# Review of minibinder variants against a Pseudogymnoascus SAM domain-containing protein

The surface covered by this 70-residue minibinder centered on a short helix and the following loop of a SAM domain-containing protein from an unclassified Pseudogymnoascus. The patch was mostly nonpolar, with acidic residues to one side.

Target sequence, possibly one domain of the protein: MSTMETLADILHSLGISEYLGSFIAAGFLTWTDLLDITEAELESLDVKRGHRRKLQRRIATERGLPKGTPLVPSPPVADV

Starting binder: SRSPRALRIRAKRRRVLAALRGAASEAAIARRARVVGAQVGLTPEEIQIAIDAFIILVRERRRLRGEPPQ

Modelled complex:
């Protein structure tokens, strides 16, 4: 990673640094690792709903996803 | 997640991170991570990522408690 920005720095900017330990303990060690985190994984780590949305918005921005991309998984996922 | 390989690396890193709990210093963290990381089959590069992440976590936890950095 050519930047000095770390997972901890990003979580601090989002105001959710309280989850740093949980992410690292679960094996999400870099920002790149976190880009693939699922809603189910976030729930299993006890990340509060509002904080999950903050993180997911930041991830969508990082991935360059289209404006309006859903942040929350649709209830039935069978039609992917 | 992205791939079965990435999931296997994540699982191995979780085992390394669990072994680092209670380490007394950043040097001890690095030493222990290299031993356990090699035992579980991580490359030196993969181990270094775990070392760096755990050190950042320890420093952040100390900062939040008002303790001086190590």
């Amino acid at each position: 990673m050519s930047t000095m920005e770390t997972l901890a720095d990003i979580l601090h900017s989002l105001g959710i640094s309280e989850y740093l330990g949980s992410f690292i303990a679960a094996g999400f060690l870099t920002w790149t690792d976190l880009l693939d985190i699922t809603e189910a994984e976030l729930e299993s780590l006890d990340v509060k709903r509002g904080h999950r949305r903050k993180l997911q918005r930041r991830i969508a921005t990082e991935r360059g996803l289209p404006k309006g991309t859903p942040l929350v998984p649709s209830p039935p996922v069978a039609d992917v | 997640s992205r791939s079965p390989r990435a999931l296997r690396i994540r699982a191995k890193r979780r085992r390394v991170l669990a072994a680092l709990r209670g380490a007394a210093s950043e040097a001890a963290i690095a030493r222990r991570a290299r031993v356990v990381g090699a035992q579980v089959g991580l490359t030196p590069e993969e181990i270094q990522i775990a070392i760096d992440a755990f050190i950042i976590l320890v420093r952040e936890r100390r900062r939040l408690r008002g303790e001086p950095p190590q």

Binder helix 1 lay against target residues Ile24 and Ala26 through Leu29, with salt bridges to target Asp33 and Glu41. Helix 3 contacted target Thr6, Leu20, Gly21, Ile24 and Leu29.

All structures and effects on binding came from computational prediction, and none was measured. Each variant carried substitutions in the binder and was compared with its parent, the best design up to that point.

## 1. I56H

Ile56, in binder helix 3, rested against target Thr6. Histidine here was predicted to be neutral, and the starting design remained the parent. His56 kept the contact, suggesting that it did not require an aliphatic side chain.

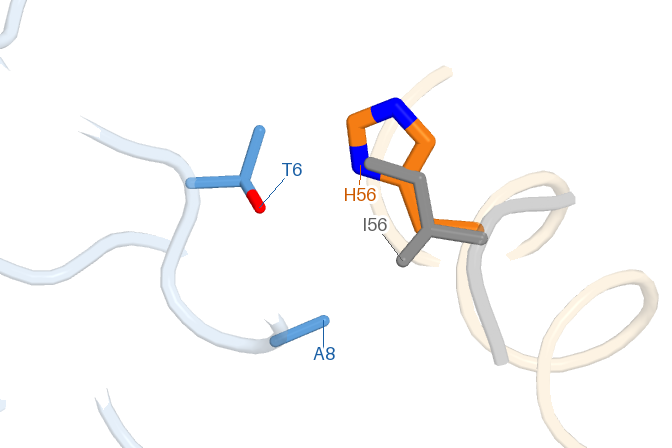
I56H near target Thr6 and Ala8, with the old side chain in gray, the new one in orange and target residues in blue. Here and below, any dashes link polar atoms that lie close in one sampled model; the text goes by what most predictions agree on, which may be fewer bonds.

## 2. R13D

Arg13, in binder helix 1, touched target Leu29 and formed a salt bridge with target Asp33. The calculation strongly disfavored aspartate, which was not kept. The variant could not be placed reliably on the target. A short, negative side chain would probably cover Leu29 poorly and repel Asp33.

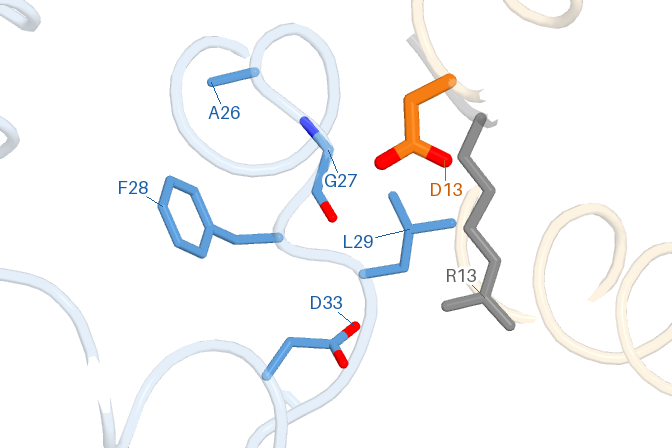
R13D laid onto the parent's pose, with target Ala26 through Leu29 and Asp33.

## 3. I49T

Binder Ile49 met target Leu29 from helix 3. Threonine was computed to be favorable, and this variant became the parent. Thr49 still touched Leu29, so the contacts did not explain the gain. A smaller, more polar branched side chain may have fitted this spot more comfortably.

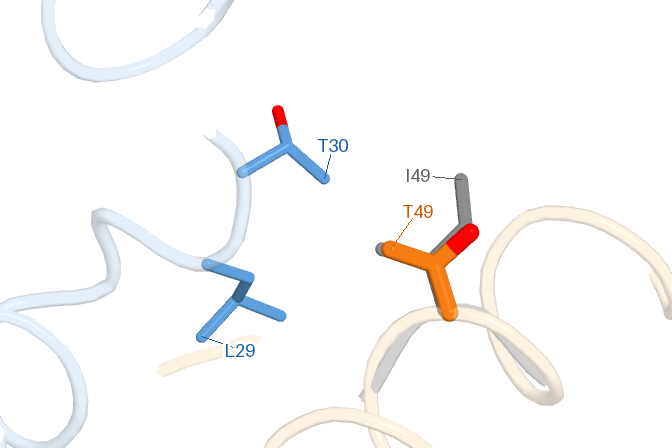
I49T beside target Leu29 and Thr30.

## 4. A53I

One turn along helix 3, binder Ala53 also lay against target Leu29. Isoleucine was predicted to be highly deleterious and was dropped. No dependable binding arrangement emerged, perhaps because a space suited to a methyl group could not take a bulky branch.

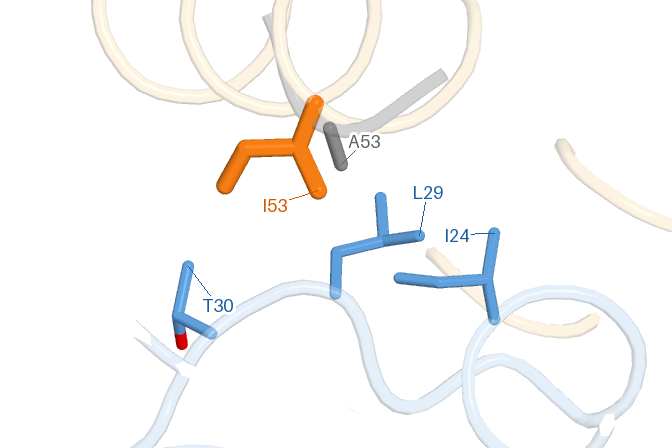
A53I with target Ile24, Leu29 and Thr30.

## 5. R13F

Phenylalanine replaced binder Arg13, which contacted target Leu29 and paired with target Asp33. The substitution was computed to be unfavorable, leaving the parent unchanged. Phe13 stayed against Leu29 but lost the salt bridge, and its wholly nonpolar ring may have been a poor neighbor for the aspartate.

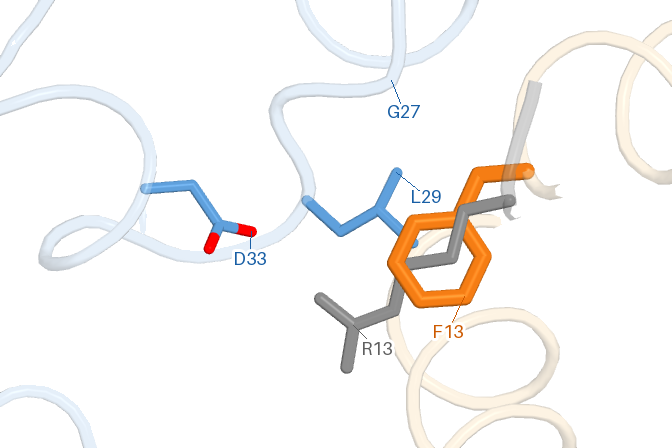
R13F with target Gly27, Leu29 and Asp33.

## 6. L17I

Leu17, in binder helix 1, sat against target Ile24 and Leu29. Its isomer isoleucine was favored by the calculation and carried forward.

Ile17 kept both partners. Elsewhere, binder Arg13 gained packing and a backbone hydrogen bond with target Gly27, binder Ile56 regained a contact with target Thr6 that the parent lacked, and binder Arg2 lost one with target Asp36. Moving the branch nearer the backbone may have subtly reseated the helix on the target loop.

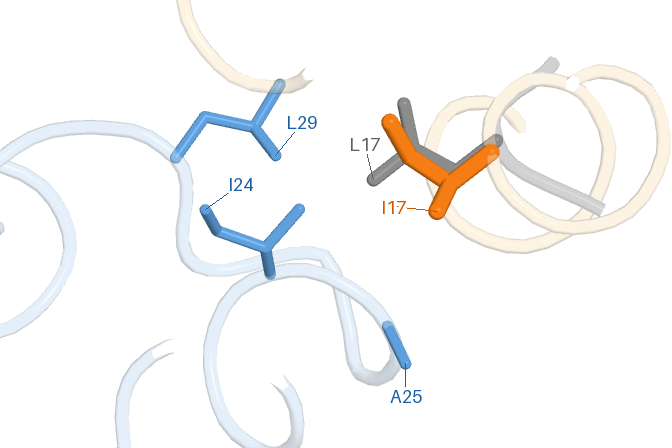
L17I with target Ile24, Ala25 and Leu29.

## 7. S1K

Ser1, in the binder's N-terminal loop, had no consistent partner on the target. Lysine was predicted to be deleterious and was not retained. Lys1 made no steady contact either, leaving the result unexplained.

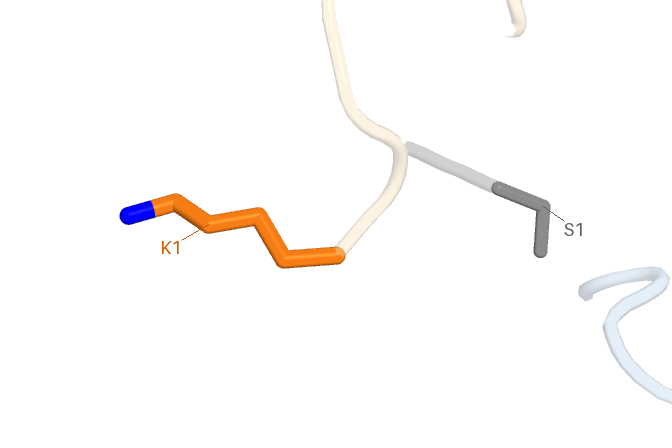
S1K with the parent laid onto the new pose and no target residue close enough to draw.

## 8. R10M/R13V

Two arginines in binder helix 1 changed together. Arg10 lay on target Gly27 and Phe28 and paired with target Glu41, while Arg13 engaged target Gly27, Leu29 and Asp33. The combination was computed to be very unfavorable and was discarded.

The binder's position on the target became uncertain. Removing two salt bridges and a backbone hydrogen bond was a plausible cause, although the share of each substitution could not be separated.

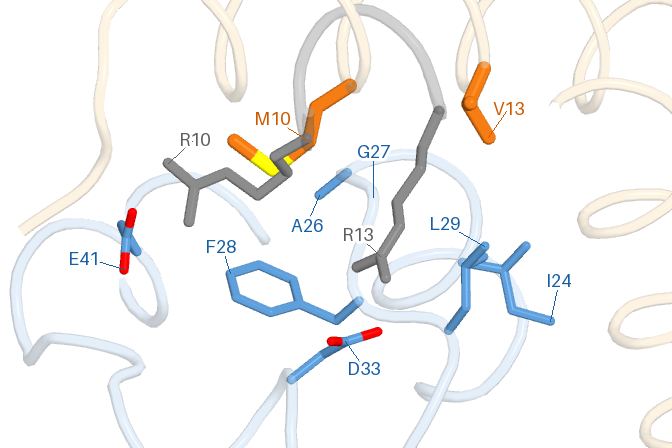
R10M/R13V with target residues including Gly27, Phe28, Leu29, Asp33 and Glu41.

## 9. A50N

Ala50, in binder helix 3, only grazed target Leu29. The calculation disfavored asparagine, so alanine stayed. Asn50 made fuller contact with Leu29, but a polar amide is a poor match for leucine, and asparagine supports helices less well than alanine. Either could have outweighed the added contact.

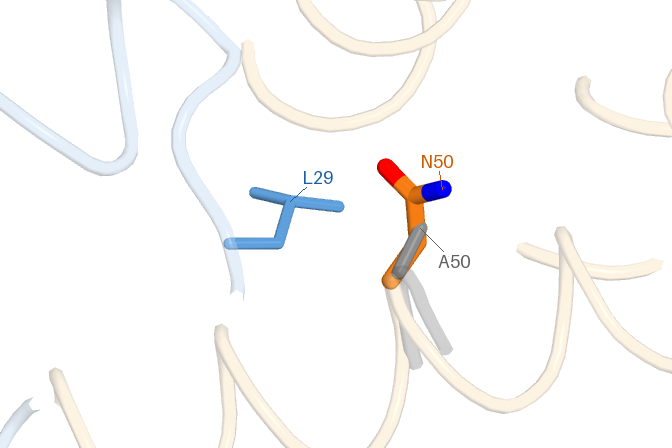
A50N beside target Leu29.

## 10. R13Y

Binder Arg13 covered target Gly27 and Leu29, hydrogen-bonded to the Gly27 backbone and paired with target Asp33. Tyrosine was predicted to be beneficial and passed into the parent.

Tyr13 kept the packing on Gly27 and Leu29 with neither polar interaction, so the salt bridge was dispensable here. The ring probably covered the loop well, and its hydroxyl may have suited the acidic surroundings better than bare phenylalanine. That comparison was uncertain, because phenylalanine had been tried before L17I.

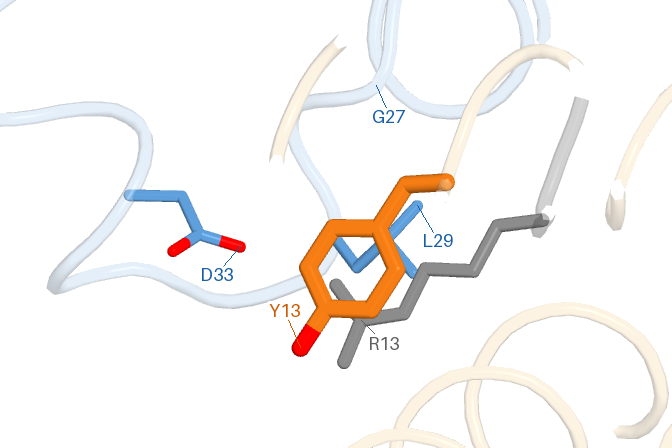
R13Y with target Gly27, Leu29 and Asp33.

## 11. Q39R

Gln39, in binder helix 2, made no lasting target contact. Arginine was computed to be neutral and was not adopted. Arg39 also stayed clear of the interface. A backbone hydrogen bond between binder Ser1 and target Asp36 disappeared at no evident cost.

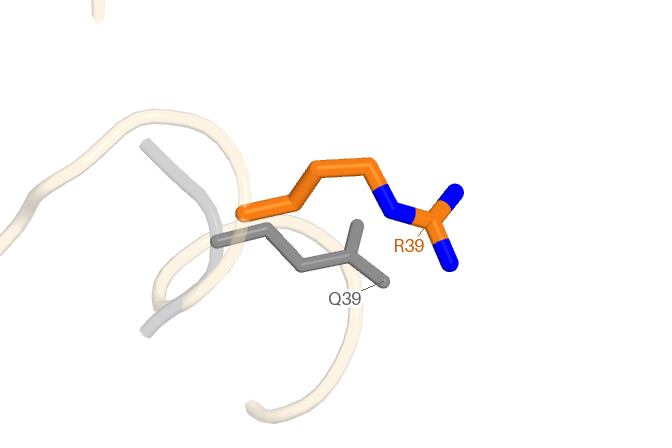
Q39R, with no target residue near enough to draw.

## 12. R61E

Arg61, in binder helix 3, brushed target Gly21. Reversing its charge was predicted to be neutral, and the parent stood. Glu61 had no steady target contact, and the bond from binder Ser1 to target Asp36 was again lost. Neither interaction appeared to contribute much.

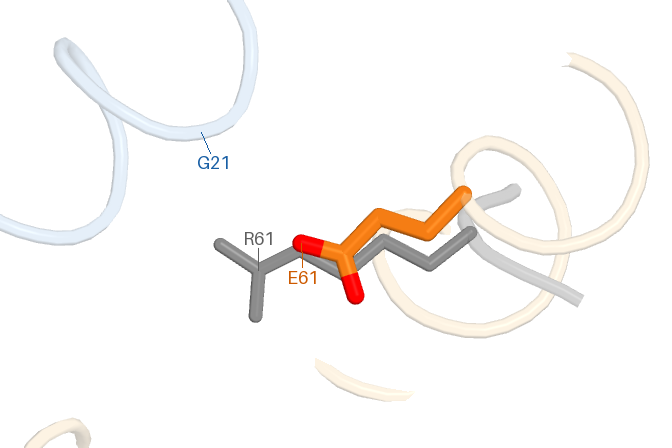
R61E near target Gly21.

## 13. A50G

Glycine removed the methyl group of binder Ala50, a residue in marginal contact with target Leu29. This variant was heavily disfavored by the calculation and set aside.

Gly50 still skimmed Leu29, but binder Thr49, Ile56 and Glu60 lost their respective contacts with target Leu29, Thr6 and Leu20. Like asparagine, glycine is a poorer helix former than alanine, which suggested that Ala50 helped hold helix 3 in shape.

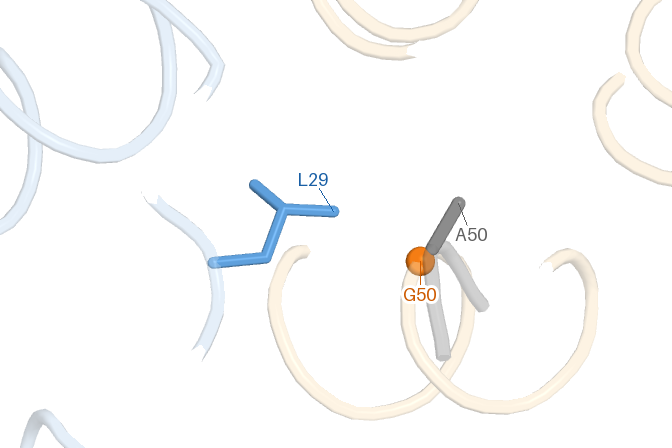
A50G beside target Leu29.

## 14. R2A/E60Y

In the parent, Arg2 of the N-terminal loop touched target Thr38 and formed a salt bridge with target Glu41, while Glu60 of helix 3 rested on target Leu20. The double substitution was computed to be favorable, and both changes were kept.

Tyr60 lay against target Ser17 and Leu20 and hydrogen-bonded to the Ser17 backbone. Ala2 only just reached target Asp36, and binder Ser1 lost its backbone hydrogen bond to that residue. The tyrosine's broader contact may have outweighed the N-terminal losses, but neither substitution was tested alone.

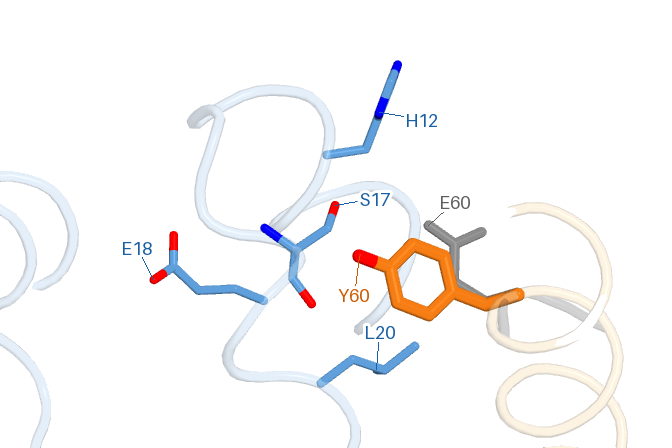
E60Y with target His12, Ser17, Glu18 and Leu20.

## 15. Y13R/T49I

This variant restored the starting residues at binder Tyr13, which covered target Gly27 and Leu29, and binder Thr49, which also touched Leu29. The pair was predicted to be strongly deleterious, so the parent was retained.

Arg13 recovered its hydrogen bond to target Gly27 and its salt bridge with target Asp33, and both positions kept their packing. The contacts therefore did not explain the loss, though it agreed with the separate gains from R13Y and I49T.

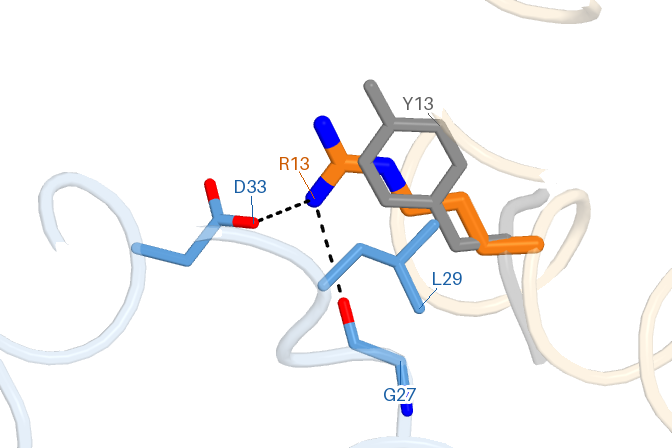
Y13R with target Gly27, Leu29 and Asp33.

## 16. R10P

From binder helix 1, Arg10 stretched across target Gly27 and Phe28 and paired with target Glu41. Proline was computed to be highly unfavorable and was rejected.

Pro10 had no stable target contact, and the binder moved. Its Tyr13, Arg14 and Ile17 came away from target Gly27, Ala26 and Ile24, respectively. New interactions of binder Arg8 with target Asp36 and Glu41, and of binder Arg21 with target Ala25, did not compensate. Proline probably distorted the helix in addition to removing the arginine's contacts.

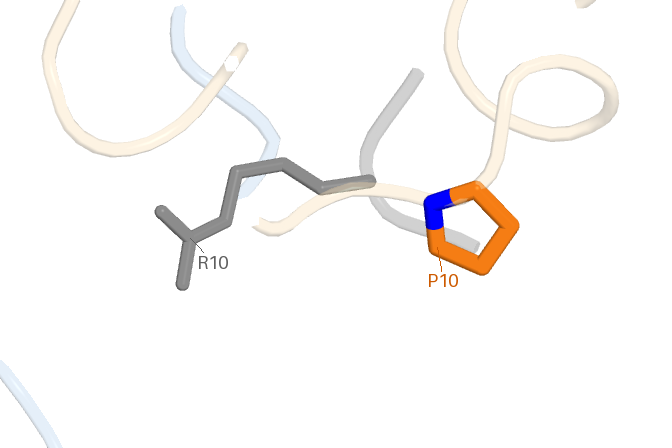
R10P with the parent laid onto the new pose and no target residue within drawing range.

## 17. R15E

Arg15 belonged to binder helix 1 but had no regular target partner. Glutamate was predicted to be neutral and was not carried forward. Glu15 likewise did not engage the target, which probably explained why its charge mattered little.

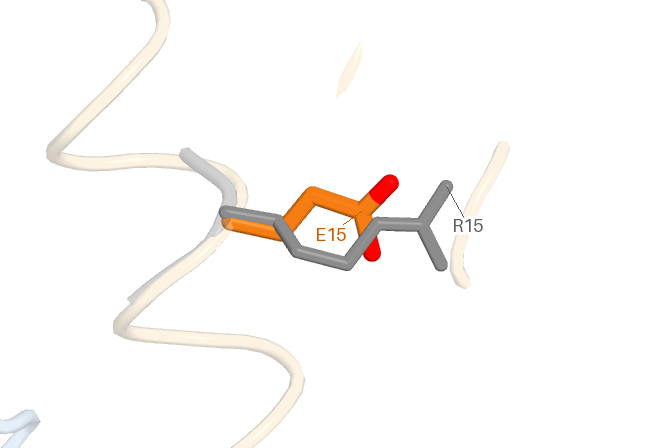
R15E, with no target residue close enough to show.

## The resulting design and what the predictions favored

The best design overall was variant 14, which carried R2A/R13Y/L17I/I49T/E60Y relative to the start. The calculation favored it over the starting binder by a large margin, and its interface was predicted with confidence.

Final binder: SASPRALRIRAKYRRVIAALRGAASEAAIARRARVVGAQVGLTPEEIQTAIDAFIILVRYRRRLRGEPPQ

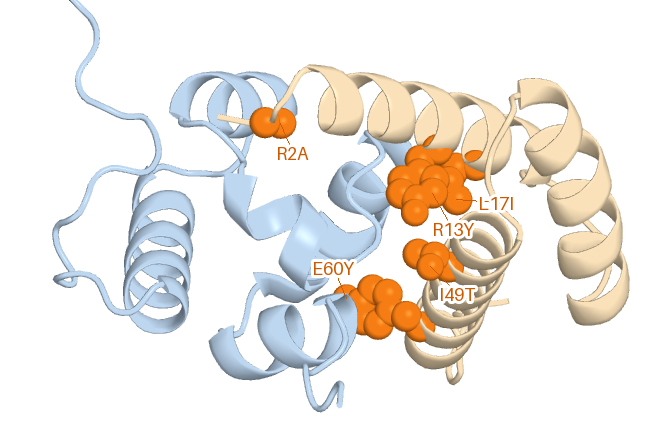
The final complex, with the target in pale blue, the binder in pale orange and side chains that differ from the start as orange spheres.

The predictions favored a binder that enclosed target Leu29 between two intact helices. On helix 1, this meant a long, positive Arg10 reaching target Glu41, a hydroxyl-bearing aromatic Tyr13 over target Gly27 and Leu29, and a branched, nonpolar Ile17 against target Ile24 and Leu29. Binder Arg14 contacted target Ala26 but was never varied.

On helix 3, the predictions favored small residues near target Leu29, namely Thr49, Ala50 and Ala53. Binder Leu57, also never varied, covered target Leu20, Gly21 and Ile24. Binder Tyr60, favored together with Ala2, extended the interface to target Ser17. Binder positions 15, 39, 56 and 61 each tolerated the one substitution tried.

The calculation disfavored aspartate or phenylalanine at binder position 13, the joint replacement R10M/R13V, proline at 10, glycine or asparagine at 50, bulky isoleucine at 53 and, for no clear reason, lysine at 1. Overall, close fit around the target loop and well-supported helices appeared to matter more for predicted binding than additional polar contacts.